Substitutions in a minibinder against a cyclophilin-like protein

The target is a cyclophilin-like domain-containing protein from Alicyclobacillus.

Target sequence: MPRTIELGEDALTIRLSGLTSIAAFKRKIVIPYKFIANVDTAAPNLQSLIRLGGTSIGDIQDGHFWHGEDWYFLSYEHPDKVISLTLNDYYIGDRLYKVIVVGVDSHQDMKAMIEAKLDHH

Starting binder sequence: DDDDVEKYQLRTAAKAYLYEQYYNYYGFFDDDDQIEELLEGLSDEELRELARKAEEMVEKMDDDEFDAFFN

Backbone model:
């Protein structure tokens, strides 16, 4: 499986593997639930944002993107089959990540499980 | 297009492997254009083999090594 989301007690962990991890330049992201403002199952219209921010190829959604001082992590092939996380004050290194979008199987079930975790934290 | 995504992923992996081989052998990377020209000269079969080697390479890395290599 190229992408998995593992739900821990206080944080979720996104793992990428194989060619997917190489293409995205990242294979593990740990996000404490306190930084997650919202969960969606469709990618936001980041194609327009990426074009405005001067990032590379808009149809390939693999890796780290930016607009202004804000960062985005995208890894998906189908924008309607994702988990999209809107974040507050979440940093990877010194980069402020506003949205993280990953393609996963069973994305609707995953959304429900993440929301249950957010409701308890 | 799925074929375009696959080619992009294979090419990116092949490039990562060649970069590691050049760095280990020469201690630095002289010219990004030379790697791009080499990649353009490879057959699909050669790209897939280099991509497979890149997967083996990253499987040996821990997470800190992976992040350092690709940052």
């Amino acid at each position: 499986m190229p992408r998995t989301i593992e739900l821990g007690e206080d944080a979720l962990t996104i793992r990428l593997s194989g060619l997917t991890s190489i293409a995205a330049f990242k294979r593990k992201i740990v996000i404490p639930y306190k930084f997650i403002a919202n969960v969606d199952t469709a990618a936001p219209n980041l194609q327009s944002l990426i074009r405005l921010g001067g990032t590379s190829i808009g149809d390939i959604q693999d890796g780290h993107f930016w607009h202004g001082e804000d960062w985005y992590f995208l890894s998906y092939e189908h924008p309607d089959k994702v988990i999209s996380l809107t974040l507050n004050d979440y940093y990877i290194g010194d980069r402020l990540y506003k949205v993280i979008v990953v393609g996963v199987d069973s994305h609707q079930d995953m959304k429900a499980m993440i929301e249950a975790k957010l409701d308890h934290h | 297009d799925d074929d375009d995504v696959e080619k992009y992923q294979l090419r990116t992996a092949a490039k990562a492997y060649l970069y590691e081989q050049y760095y280990n052998y020469y201690g630095f990377f002289d010219d990004d254009d030379q790697i791009e020209e080499l990649l353009e000269g490879l057959s699909d079969e050669e790209l897939r083999e280099l991509a497979r080697k890149a997967e083996e390479m990253v499987e040996k890395m821990d997470d800190d090594e992976f992040d350092a290599f690709f940052n």

All structures and effects on binding here are a model's informed guesses, not measurements.

The A13G+D63S+F66D form is predicted to perform far worse than the starting design, which remains the incumbent, or best so far. The binder's Ala13 rests on target Ile22, Asp63 forms salt bridges with target Arg27 and Lys28, and Phe66 lies against target Ser21, Phe25, Lys26 and Arg27. The variant has no reliable placement. Replacing a well-packed ring with a charge is plausibly costly, as is losing the salt bridges.

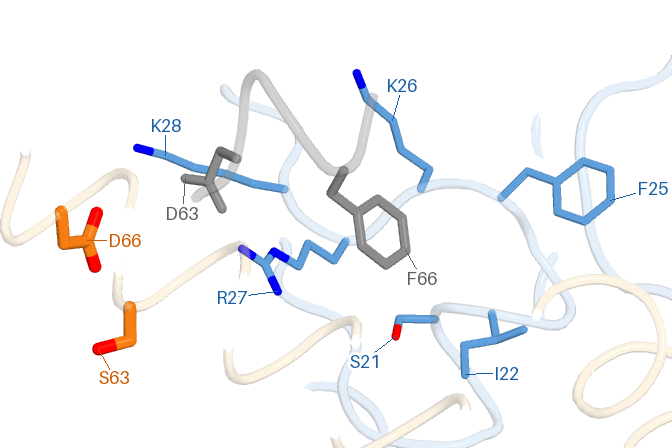
F66D and D63S are overlaid on the starting pose near target Phe25, Arg27 and Lys28, with old side chains gray, new ones orange and target residues blue. The close-ups each come from a single predicted structure, whose polar contacts are dashed; only those that persist from model to model count as bonds in the text.

Q9L+F28Y is expected to make the binder stick more tightly, and becomes the incumbent. In the first helix, Gln9 only grazes the target, whereas Leu9 packs against target Leu19, a natural hydrophobic pairing. The binder's Tyr8 also gains a hydrogen bond to target Asp62. Loop position 28 makes no lasting contact either way, so Leu9 is the likelier contributor, though it is not tested alone.

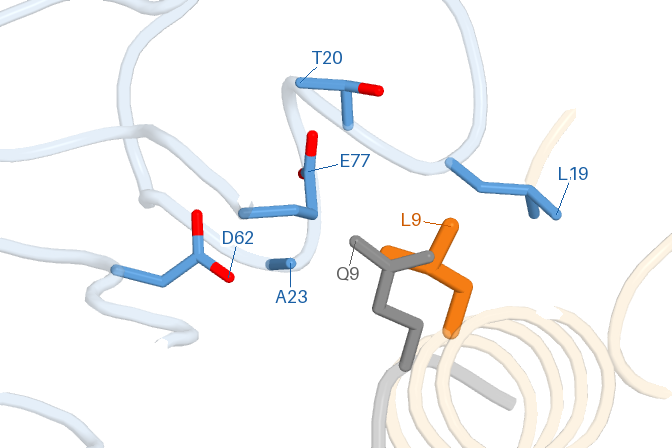
Q9L is shown with target Leu19, Thr20 and Ala23.

With L9V+A54G+M61R, predicted affinity is far lower, and the incumbent stays. No dependable pose emerges. Valine may be too short to reach target Leu19, glycine at 54 may loosen the third helix, and Arg61 puts a positive charge where the binder's backbone bonds to target Arg27.

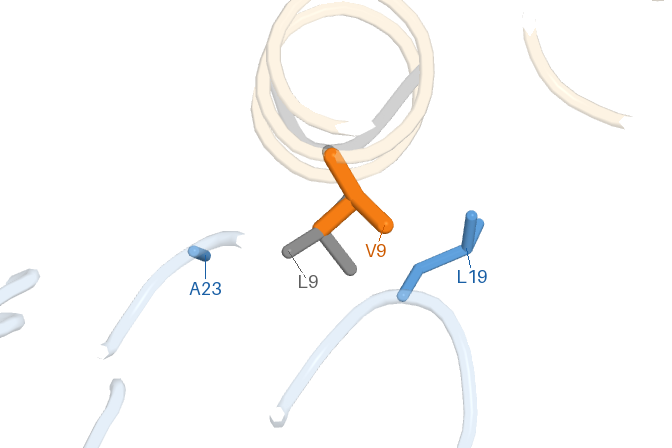
L9V is overlaid on the incumbent's pose beside target Leu19 and Ala23.

In the model, T12V+D67W performs on a par with the incumbent and is not kept. Val12 touches target Ala23 as threonine does. In the fourth helix, Trp67 gives up the salt bridge to target Lys26 but spreads over that residue, His64, Ile92 and Arg95, while binder Asn71 gains a hydrogen bond to Arg95. The gains and the loss may cancel.

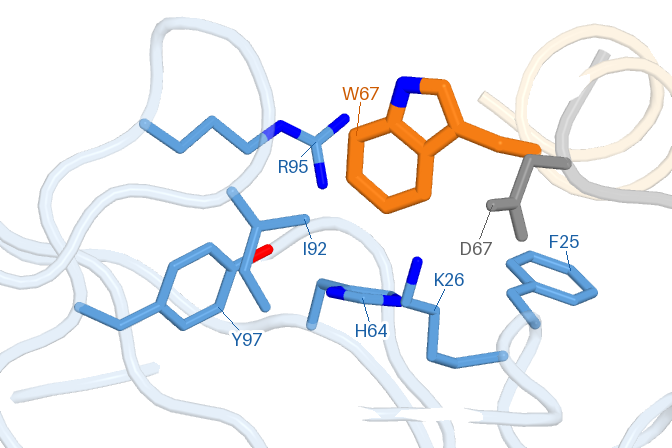
D67W is shown with target Lys26, His64, Ile92 and Arg95.

A13G+V58T+D62S is predicted to tighten the binder's hold and is carried forward. Thr58 keeps valine's packing on target Ile22, and both Thr58 and loop residue Ser62 retain backbone hydrogen bonds to target Arg27. Gly13 largely gives up Ile22, but binder Thr12 now reaches it and Ala51 meets target Leu19, although Asp63 loses its salt bridge to target Lys28. Removing a methyl group may let the helices settle differently, but no single substitution can take the credit.

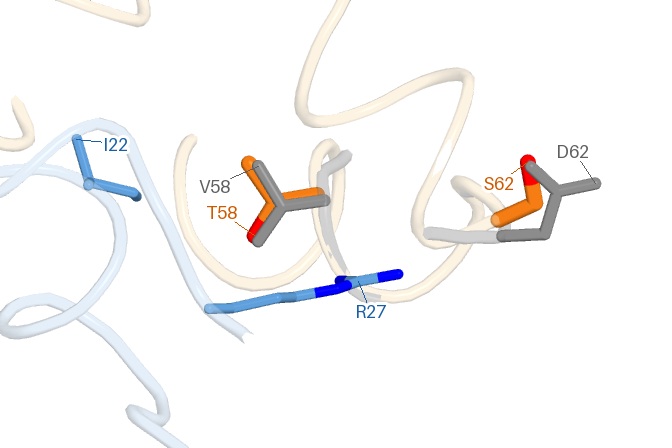
V58T and D62S are shown with target Ile22 and Arg27.

Once T12L+G13M+A51F is in the sequence, computed affinity falls steeply, and the variant is dropped. The incumbent's small residues here face target Leu19, Ile22 and Ala23. All the replacements are larger and the model finds no convincing pose, which suggests crowding even though the chemistry is hydrophobic.

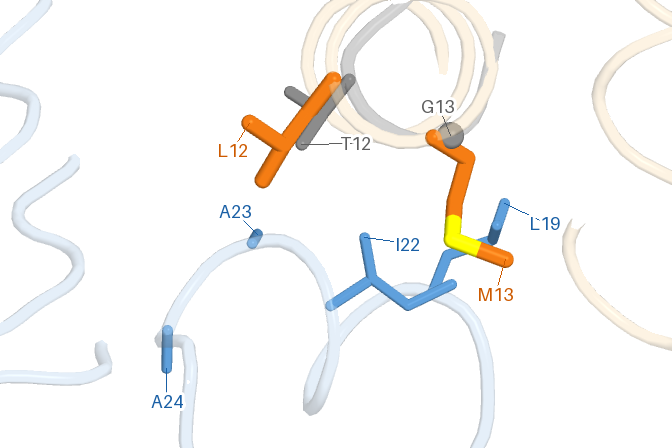
T12L and G13M are overlaid on the incumbent's pose near target Leu19, Ile22 and Ala23.

Against the target, V5I+T12I+F66G is predicted to fare much worse than the incumbent and is set aside, with no trustworthy pose. Ile5 is a modest change facing target Ile60 and Glu77, and Ile12 adds bulk beside target Ile22 and Ala23. Gly66, the most drastic change, removes the ring that covers target Phe25, Lys26 and Arg27.

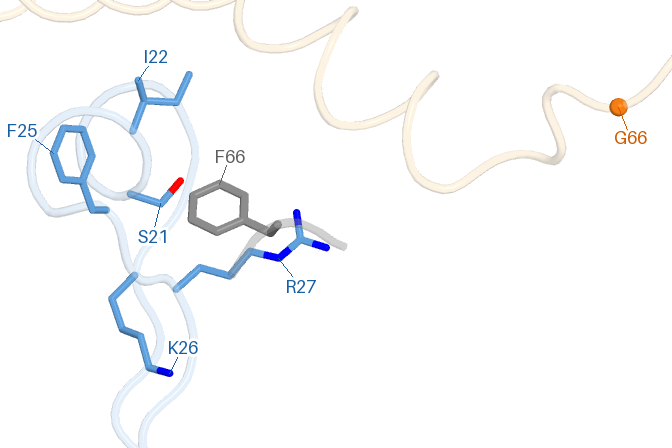
F66G is overlaid on the incumbent's pose near target Phe25, Lys26 and Arg27.

A16E+E55Y+D67T is expected to make the binder stick far less tightly, so the incumbent stands. The variant's placement is uncertain. Glu16 brings a charge toward hydrophobic target Ile22, Tyr55 puts a ring where glutamate lies against target Gly18 and Leu19, and Thr67 cannot form the salt bridge to target Lys26. Since the Trp67 variant loses that bridge without apparent harm, the first two may matter more.

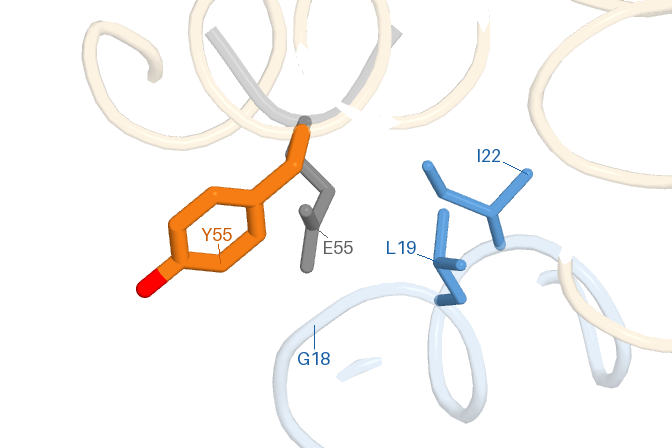
E55Y is shown with target Gly18, Leu19 and Ile22.

With G13A+A51V+F70L, modelled affinity drops sharply, and none of these is retained. There is no reliable pose to inspect. Ala13 and Val51 add bulk near target Leu19, while Leu70 replaces a ring that packs on target Ile22 and Phe25. Earlier incumbents accommodate Ala13, so suspicion leans toward the other two.

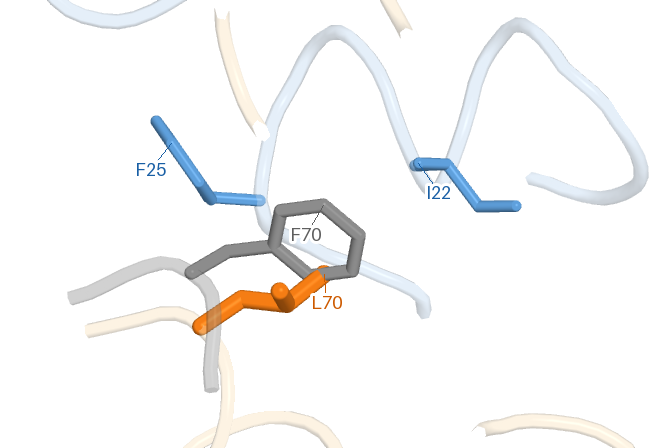
F70L is shown with target Ile22 and Phe25.

The T58Q+F70I form performs far below the incumbent in the prediction and is discarded. Gln58 keeps threonine's contacts and adds a hydrogen bond to target Arg27, and binder Asp63 regains its salt bridge to target Lys28. However, Ile70 reaches target Phe25 but no longer Ile22, and binder Phe66 loses Phe25. The polar gains apparently do not repay the lost hydrophobic packing.

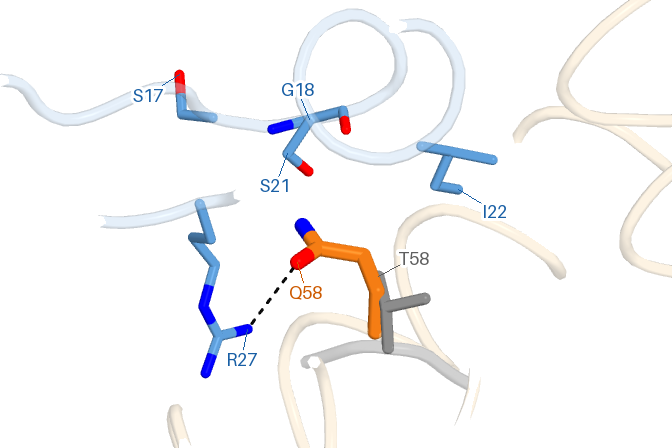
T58Q is shown with target Ser21, Ile22 and Arg27.

A16T+M61L+F66E is predicted to loosen the binder's grip greatly, leaving the incumbent in place. The model cannot position it with confidence. Thr16 brings a hydroxyl near target Ile22, and Leu61 alters the loop that bonds to target Arg27. Glu66 might seem to suit target Lys26 and Arg27, but the ring's broad packing probably matters more than a matching charge.

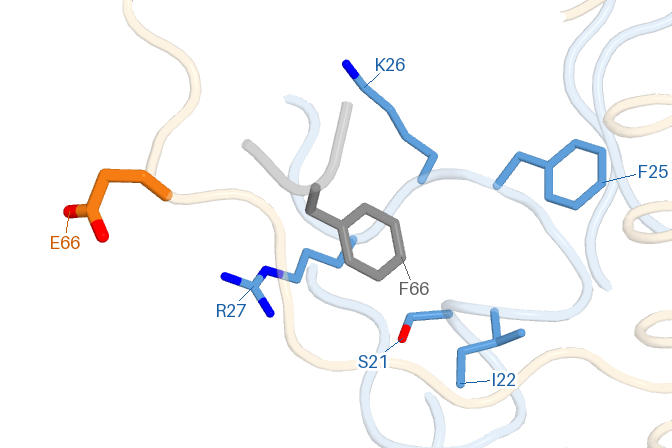
F66E is overlaid on the incumbent's pose near target Phe25, Lys26 and Arg27.

Once T12A+A16V+E40A is in the sequence, predicted affinity is higher, and this becomes the incumbent. Val16 packs on target Ile22, which alanine only brushes, while Ala12 keeps target Ala23 but releases Ile22. Position 40 has no steady contact. Binder Asp63 recovers its salt bridge to target Lys28, while Tyr8 loses target Ala23 and Phe66 loses target Phe25. Shifting bulk one helical turn, from 12 to 16, may fit Ile22 better.

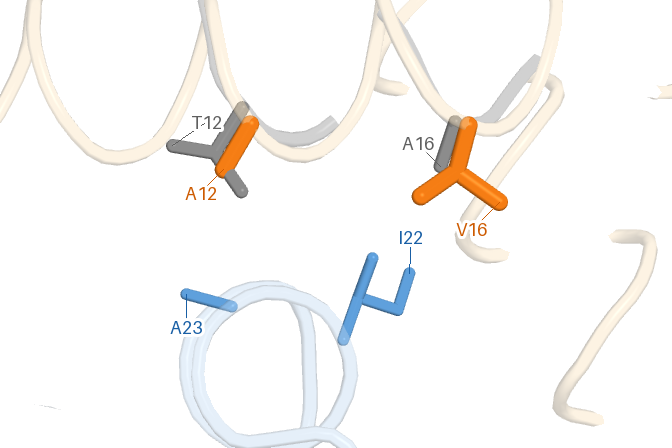
T12A and A16V are shown with target Ile22 and Ala23.

D3E+G27L is computed to perform about as well as the incumbent and is not adopted. Neither position holds a contact with the target, before or after. Elsewhere, binder Ala12 and Asp67 gain packing on target Thr55 and Lys26 respectively, and Val5 loses target Ile60, with no evident net effect.

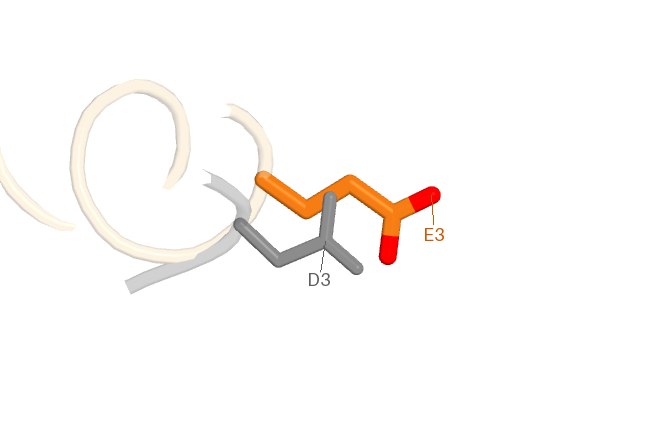
D3E is shown with no target residue close enough to draw.

V5I+D33E should, by the prediction, leave the binder sticking much as before, so the incumbent stays. Ile5 meets target Ile60 and Glu77 just as valine does, suggesting that either branched side chain serves. Position 33, in the second helix, remains out of contact, and binder Asp63 loses its packing on target Lys28.

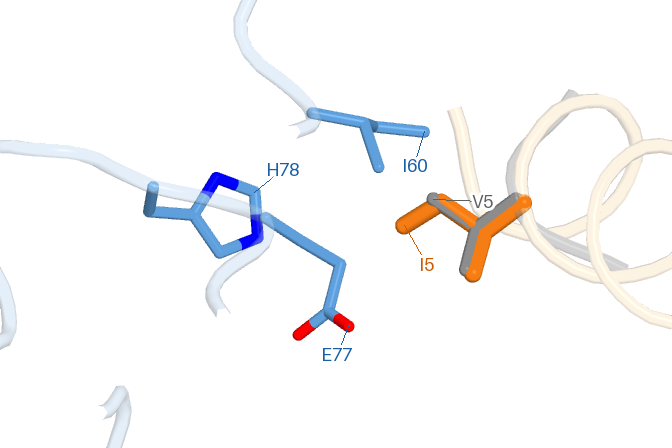
V5I is shown with target Ile60, Glu77 and His78.

With D3E+F29N+L39V, expected affinity is essentially unchanged, and the variant is not kept. None of these positions engages the target steadily, which probably explains the tolerance, although binder Val5 again slips off target Ile60.

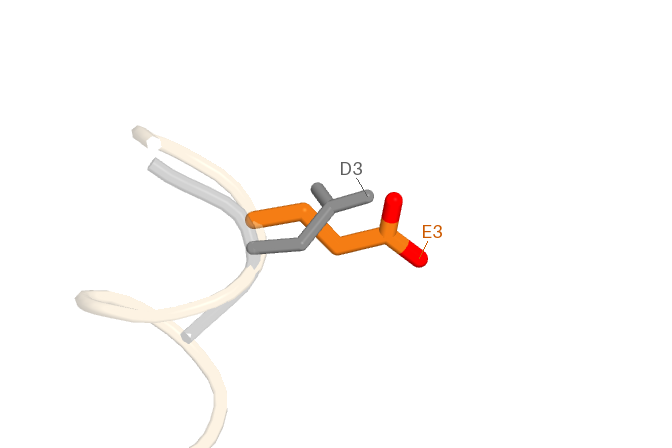
D3E is shown, with no target residue within drawing distance.

The A51K+E55D form is predicted to do far worse than the incumbent and is passed over, lacking a dependable pose. Both positions sit in the third helix against target Leu19. Lysine brings length and charge to that hydrophobic contact, while aspartate keeps glutamate's charge but shortens the chain that lies along target Gly18 and Leu19.

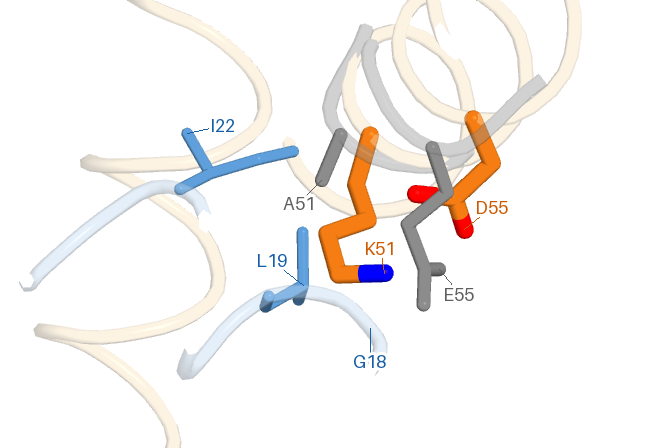
E55D and A51K are overlaid on the incumbent's pose near target Gly18, Leu19 and Ile22.

V5I+Y8A+Y26F is expected to make the binder stick less tightly, and the incumbent holds. Tyr8 packs on target Thr55, Ser56, Ile57, Ile60 and Asp62, and hydrogen bonds to Asp62 and the Thr55 backbone, whereas Ala8 merely grazes Ile57. Ile5 keeps valine's contacts and position 26 has no steady ones, so losing Tyr8 is the likeliest cause.

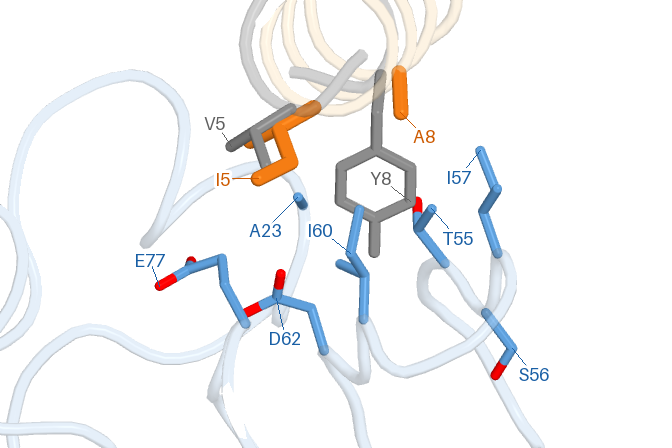
Y8A and V5I are shown with target Thr55, Ile57, Ile60, Asp62 and Glu77.

The best design overall carries Q9L+T12A+A13G+A16V+F28Y+E40A+V58T+D62S. It is predicted to bind far better than the start, with a confidently modelled interface.

Final binder sequence: DDDDVEKYLLRAGAKVYLYEQYYNYYGYFDDDDQIEELLAGLSDEELRELARKAEEMTEKMSDDEFDAFFN

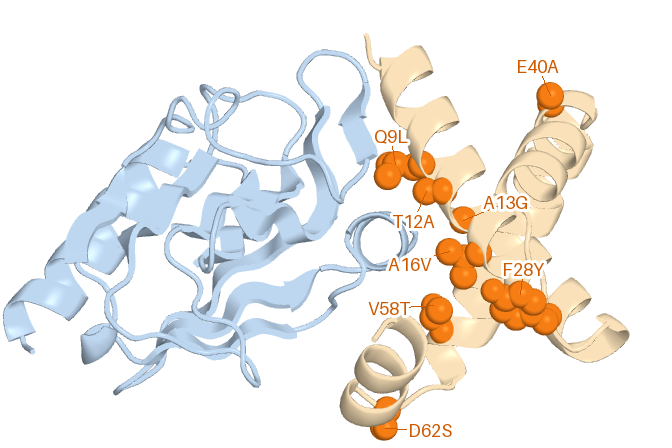
The final complex is shown with the target pale blue, the binder pale orange and side chains that differ from the start as orange spheres.

The predictions favor a binder that fits closely around target Leu19, Ile22 and Ala23, using leucine at 9, valine at 16, threonine at 58, glutamate at 55 and small residues at 12, 13 and 51. They favor tyrosine at 8 for both packing and hydrogen bonding, with valine or isoleucine at 5. Phenylalanines at 66 and 70 cover target Ile22 and the loop from Phe25 to Arg27, and every variant replacing either fares far worse. The binder's backbone at 58, 61 and 62 bonds to target Arg27, while aspartates at 63 and 67 complement that basic stretch, though tryptophan also appears tolerated at 67.

Because the substitutions come in groups, these preferences are inferences. The predictions argue against crowding positions 12, 13 and 51, putting new charges against target Leu19 or Ile22, and trading aromatic packing for polar contacts. Changes confined to positions away from the interface make little predicted difference.